Scientist: The target is a ChrR-like cupin domain-containing protein from Actinomycetes: MYGIDLSDRRRSSSVAAVQCRTQPWVEDPATGGSFMLLHVDRLSGLWVVRSRFAAGTVVPQHLHSGSVSAVTLAGQWGYPELDVRCGVGDYLVEEAGTVHSLAVHGTEPADVIFSILGSITYFHPDGTVDRIEDWRSVLDDYEAGCAEQRRRPKVIGSSLD

The starting binder is a 63-residue minibinder: MTAEEQDRKYSKLAAFALEEAEEALTSPNGSPEIARRYLENWRKTLAGQRAARRRNRREARRR

In silico complex, binder last:
């Protein structure tokens, strides 16, 4: 006997995928870019987002409460304050508590999948808190943006099971 | 982060933005629109640096 009780199933035991070419991009006027929310896990606070940044984009200093990993699908980008640069196929990890600015390099847009634990704090130029993002707030924003387009997105893990 | 570390980070970001603006004007794949975006970020970065310097001077007077 394997010790697995097949009668005690959880929703998350299934396989799920998002076909990104069929999902809406929602504009983010704060960065001038767009994003697509792929996956949330409310138990861990994980959220996975695909972000597109136009050439010329700099996202001002922000703070992560948890770790972040990223895979670059297109373009070049990084954290100029830290001399970190990523291109296509590169993998990046940030430890919790990092403060940095995200910048696109060169003349091509960047397209990046971020896996984010916890929250992002954004600051006004005077150093006061502007806003905080987490899995819940980003899900709400993405769903609202999709509703404005009269579209219903697929986001893995968004149901309350 | 110390005031000196913060100021150095602003300087690195400003230099980055100006360098990328220059590249956007000379690169075959560049454009004035891309250069303008980097120049806007350069100006914002310098403004943030000036604001941080004013704030740090106020706090230094309290010591």
């Amino acid at each position: 006997m394997y010790g697995i009780d097949l009668s005690d199933r959880r929703r998350s035991s299934s396989v799920a995928a998002v076909q990104c070419r069929t999902q809406p991009w929602v504009e983010d006027p704060a960065t001038g870019g767009s994003f697509m929310l792929l996956h949330v896990d409310r138990l861990s606070g994980l959220w996975v987002v695909r972000s597109r940044f136009a050439a010329g984009t700099v996202v001002p200093q922000h703070l992560h409460s948890g770790s972040v990993s990223a895979v670059t699908l297109a373009g070049q980008w990084g954290y100029p304050e830290l001399d970190v640069r990523c291109g296509v196929g590169d993998y990046l990890v940030e430890e919790a508590g990092t403060v940095h600015s995200l910048a696109v390099h060169g003349t091509e847009p960047a397209d990046v999948i971020f896996s984010i634990l916890g929250s992002i704090t954004y600051f006004h130029p005077d150093g006061t808190v502007d806003r905080i993002e987490d899995w819940r707030s980003v899900l709400d924003d993405y769903e609202a943006g999709c509703a404005e387009q009269r579209r219903r997105p697929k986001v893995i893990g968004s149901s309350l099971d | 982060m110390t005031a000196e570390e913060q100021d150095r980070k602003y300087s690195k970001l400003a230099a980055f933005a100006l360098e990328e603006a220059e590249e956007a004007l000379t690169s075959p794949n560049g454009s004035p629109e891309i250069a303008r975006r980097y120049l806007e970020n350069w100006r914002k970065t310098l403004a943030g640096q000036r604001a941080a310097r004013r704030r740090n001077r106020r706090e230094a007077r309290r010591r």

Where do they meet?

Colleague: Mostly on target loops, around A55 to V58, V99 to T107 and P125 to D126, plus helical P80 and E81 and strand residue D83. The binder presents two helices. Every structure and outcome here is computed, with no lab measurement.

Scientist: Quick check on binder substitutions F16H and N29P: gain, loss or wash?

Colleague: A predicted loss. F16 rests against the target's P80, A103 and H105, while loop residue N29 only grazes T107 and E108. Polar histidine may suit that patch less, but proline also restricts the loop, and no reliable pose emerges to separate them.

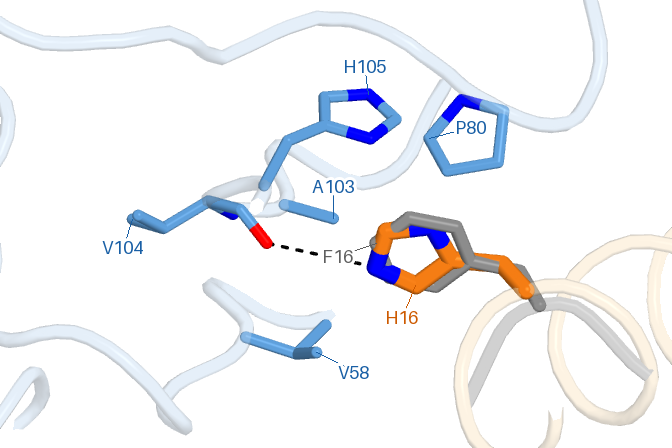
F16H near target P80, A103 and H105, with the old side chain gray, the new one orange and target residues blue. Only one of the repeated predictions is pictured each time, with dashes for its possible hydrogen bonds; the text counts only contacts that most of the models share.

Scientist: Is R37E worth making?

Colleague: Probably not; binding is predicted to fall. On the second helix, R37 hydrogen-bonds to the target's A55 backbone and lies against G56. The new placement is uncertain, but glutamate is shorter and cannot donate to a backbone carbonyl.

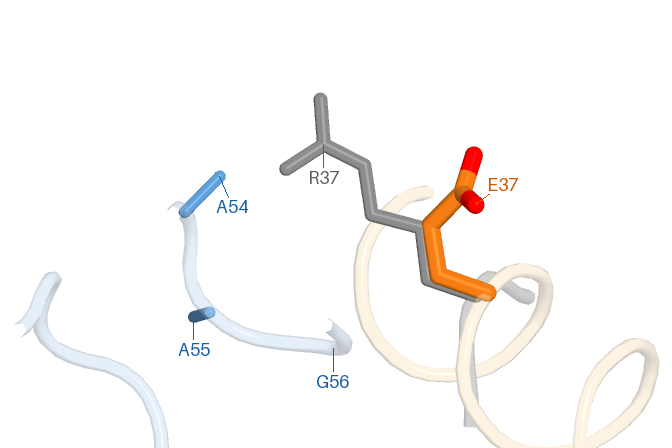
R37E beside target A54, A55 and G56.

Scientist: With F16H and R37A, would the binder hold more firmly?

Colleague: No, much less firmly, and the model cannot place it confidently. Alanine cannot reach as arginine does toward target A55, and histidine alters the packing on P80. Weakening both helices' contacts may explain the size of the drop.

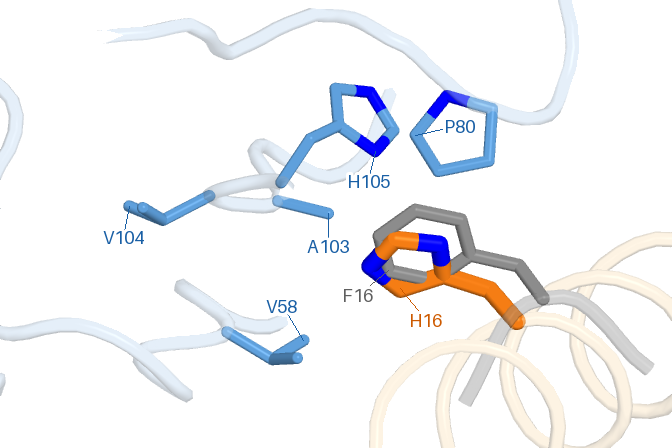
F16H with target V58, P80, A103 and H105.

Scientist: Is the design with F16I, R37M, Y38Q and N41A worse than the parent sequence?

Colleague: Yes, predicted to be far worse, with no dependable pose. The binder's R37, Y38 and N41 all hydrogen-bond to the target backbone around A55 and G56, and Y38 also reaches V104 and G106. That network is probably disrupted, though losing the F16 ring may contribute.

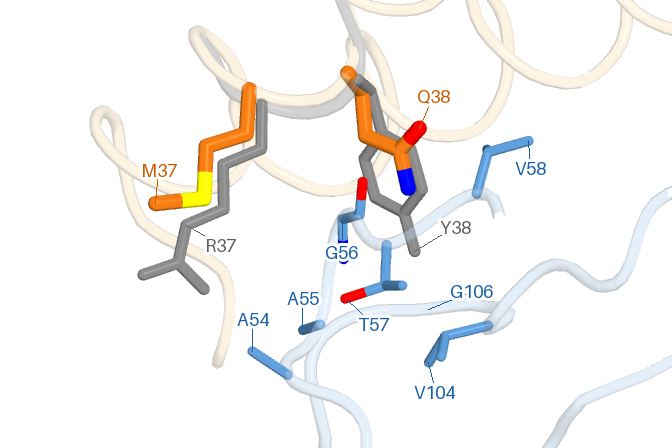
Y38Q and R37M laid onto the earlier pose, near target A55, G56, V104 and G106.

Scientist: Do K12R and L13I compromise binding?

Colleague: No, predicted binding roughly matches, and the parent sequence stays. On the first helix, position 12 trades a salt bridge with target D83 for packing and a backbone hydrogen bond at E81. Position 13 moves from V58 and P80 to Q61 and E81, keeping S101. These similar side chains seem to find comparable contacts.

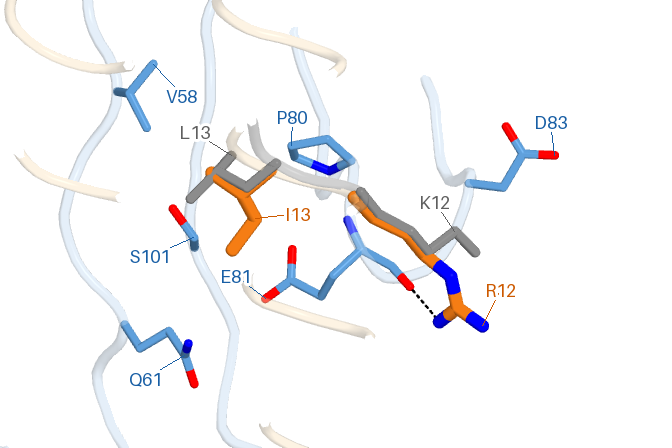
L13I and K12R among target V58, Q61, P80, E81, D83 and S101.

Scientist: F16Y, S27K, Y38M and R55Y: gain, loss or wash?

Colleague: A large predicted loss, leaving the pose unresolved. Methionine lacks the hydroxyl Y38 offers the target backbone. The design also changes F16's packing group, R55, which hydrogen-bonds to the target's D126 backbone, and S27, which skims T107. No single cause can be picked out.

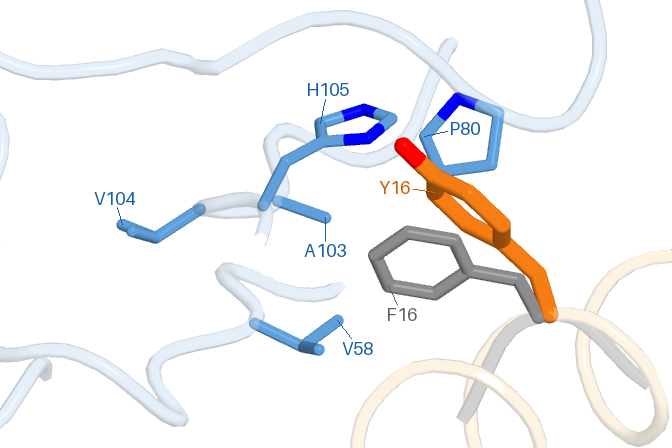
F16Y laid onto the earlier pose, near target P80, A103 and H105.

Scientist: Are F16H, R37H, Y38S and N41Y worth trying together?

Colleague: Probably not; binding is expected to drop sharply, and no convincing complex forms. Histidine and serine are shorter than the residues that reach the target's A55 and G56, while tyrosine may crowd N41's spot against V58. The F16 contact changes too.

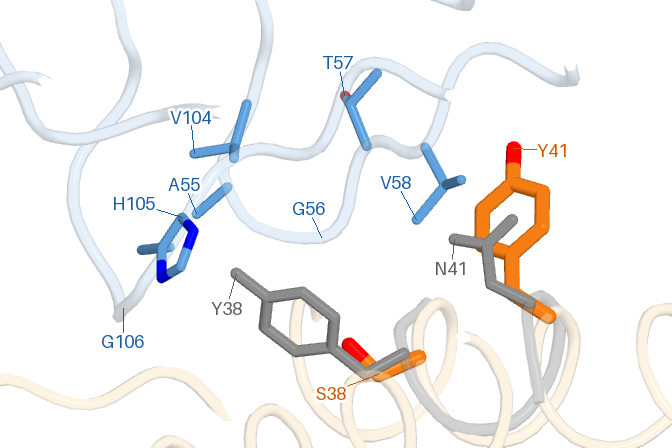
N41Y and Y38S laid onto the earlier pose, near target G56, V58, V104 and G106.

Scientist: Would K9R and E20Q give a firmer hold?

Colleague: Yes, firmer by prediction, and this becomes the parent sequence. R9 keeps lysine's packing on target E81 and adds a hydrogen bond to the V99 backbone. Q20 keeps the bond to G106 while shedding a negative charge, and binder R55 gains one to the P125 backbone. Either substitution could be responsible.

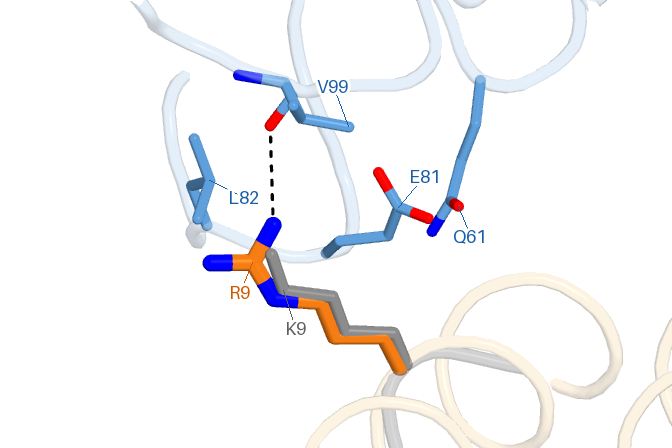
K9R beside target Q61, E81, L82 and V99.

Scientist: Is a design with F16Y and R55K worse?

Colleague: Yes, far worse in the prediction. Y16 still touches target P80 and A103 and hydrogen-bonds to the V104 backbone, but loses H105. K55 gives up arginine's backbone bonds to P125 and D126, and only brushes D126. Both changes look conservative, yet either the added hydroxyl or the missing guanidinium could be costly.

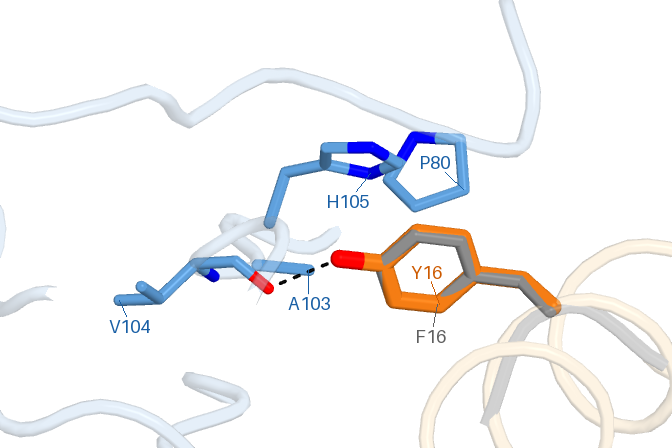
F16Y with target P80, A103, V104 and H105.

Scientist: Does R43E compromise binding?

Colleague: No, it is predicted to be about level, and is not kept. Neither residue makes lasting contact with the target from this second-helix position, which probably explains why reversing the charge is tolerated.

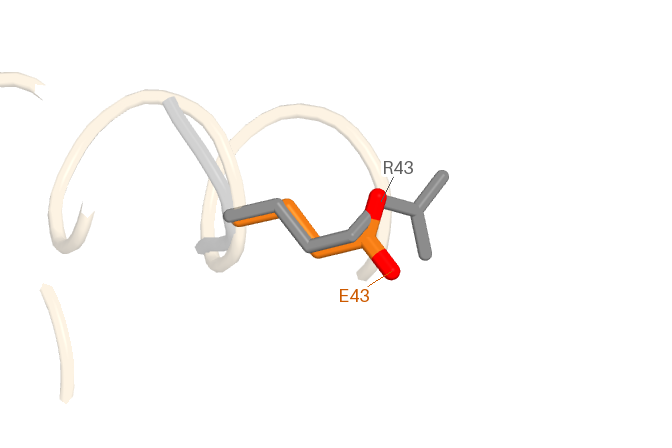
R43E, with no target residue close enough to draw.

Scientist: R9P with N41K: gain, loss or wash?

Colleague: A large computed loss, without a trustworthy pose. Proline cannot reproduce R9's reach to target E81 and V99, and may distort the helix. Lysine replaces N41's compact amide, which bonds to the G56 backbone, with a long charged chain. Either could do the damage.

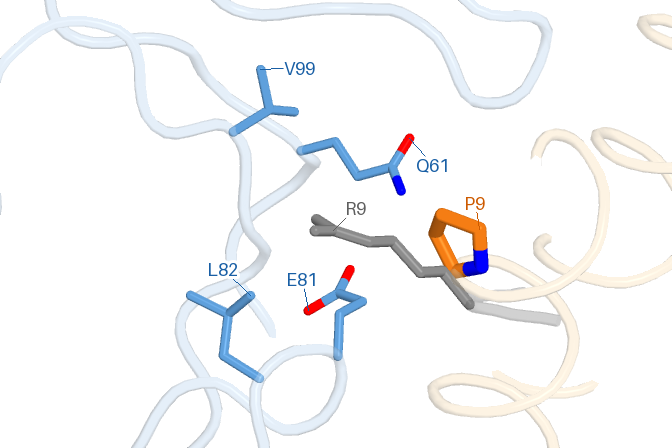
R9P near target Q61, E81 and V99.

Scientist: Is A3P worthwhile?

Colleague: Not for binding; little change is expected, so the parent sequence stands. Neither residue steadily touches the target, and proline is generally easier to accommodate at the start of a helix.

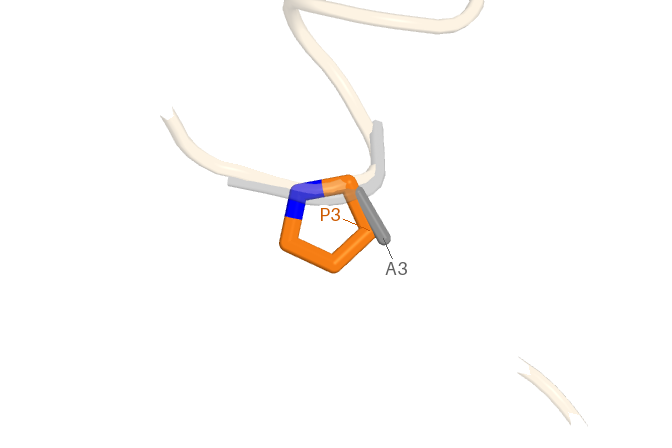
A3P, with no target residue within drawing range.

Scientist: With A17L, would the binder hold more firmly?

Colleague: Yes, the model favors it, and it becomes the parent sequence. Alanine makes no steady contact, whereas leucine reaches from the first helix to target V58. Binder L13 loses V58 and S101, so the inference is that leucine at 17 covers this hydrophobic spot better.

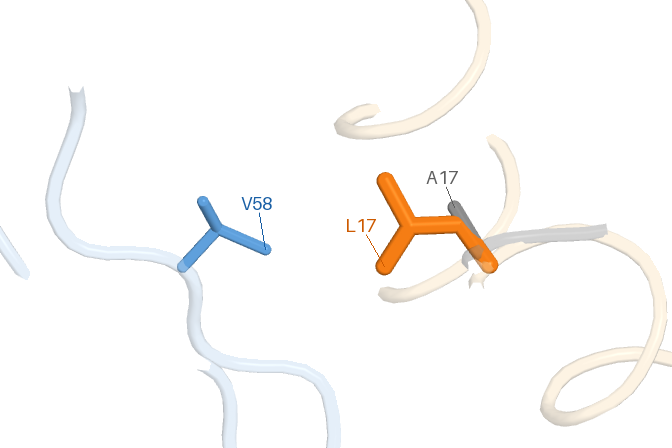
A17L beside target V58.

Scientist: Is the design with K12S, A24Y, I34N and R37S worse?

Colleague: Yes, predicted binding is much worse and the pose is uncertain. The serines remove the side chains that pair with target D83 and bond to A55. Asparagine makes I34's contact with A55 and T107 polar, and tyrosine adds bulk where A24 grazes T107. Their shares cannot be separated.

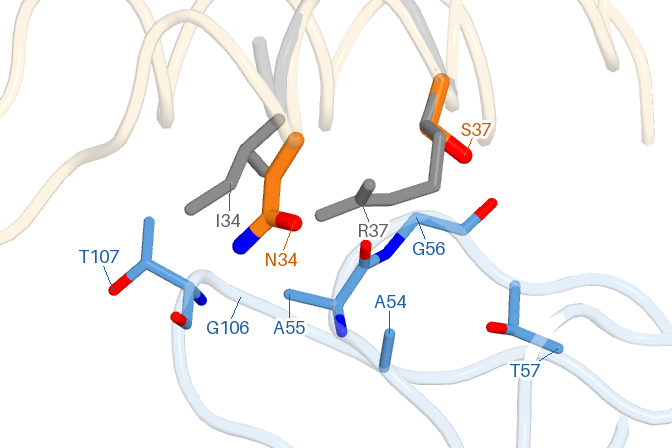
I34N and R37S laid onto the earlier pose, near target A55, G56 and T107.

Scientist: Do G30E, R37M, A51P and A52V compromise binding?

Colleague: Yes, severely in the prediction, with no settled placement. Methionine cannot donate R37's hydrogen bond to target A55. Proline may bend the second helix where A51 meets P125, and the other substitutions enlarge residues lightly touching T107 and P125. Any could contribute.

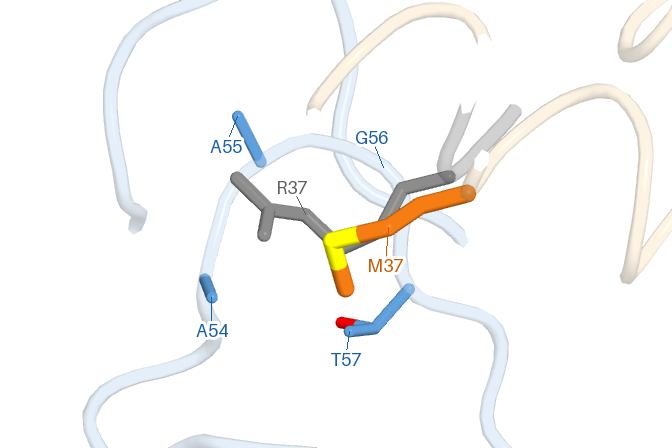
R37M beside target A54, A55, G56 and T57.

Scientist: A3P, R9K, Y10H and R62E: gain, loss or wash?

Colleague: A predicted gain, and all four are kept. Y10 only skims target Q61, whereas H10 hydrogen-bonds to the P125 backbone. K9 retains the E81 packing and V99 bond, so those do not require arginine. Positions 3 and 62 make no steady contact, and binder R55 stops packing on D126. Histidine is a plausible cause, but is never tested alone.

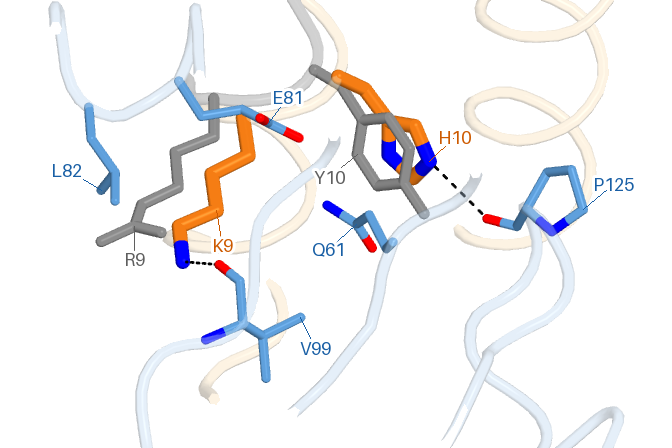
R9K and Y10H with target Q61, E81, V99 and P125.

Scientist: Which design is best overall?

Colleague: That last one, predicted to bind far better than the start, with a confidently modelled interface. It carries A3P, Y10H, A17L, E20Q and R62E, with position 9 back to lysine: MTPEEQDRKHSKLAAFLLEQAEEALTSPNGSPEIARRYLENWRKTLAGQRAARRRNRREARER

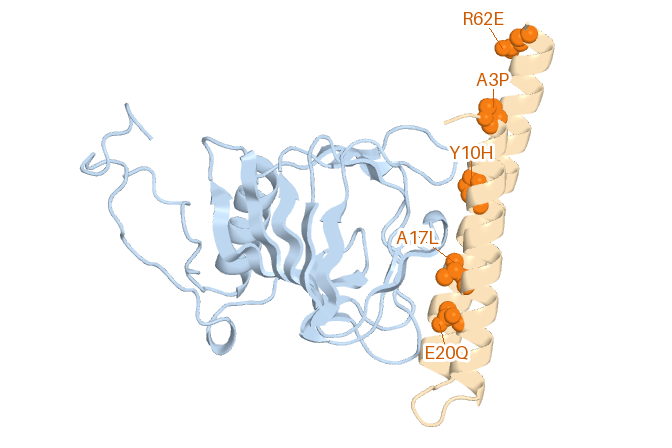
The final complex, with the target pale blue, the binder pale orange and side chains that differ from the start as orange spheres.

Scientist: So what does this target want from a binder?

Colleague: The predictions favor side chains that hydrogen-bond to its loop backbones: binder R37, Y38 and N41 around target A55 and G56, Y38 also at V104 and G106, Q20 at G106, H10 at P125, and lysine or arginine at 9 by V99. They favor hydrophobic packing alongside: F16 on P80, A103 and H105, L17 on V58, and I34 on A55 and T107. Positions 12 and 13 tolerate a similar basic and aliphatic pair.

Avoid glutamate at 37, and be wary of replacing F16, R37, Y38, N41 or R55. Every design that does so is predicted to bind worse, though only R37 is changed alone. Proline looks risky within the contacting helices, while position 3 accepts it.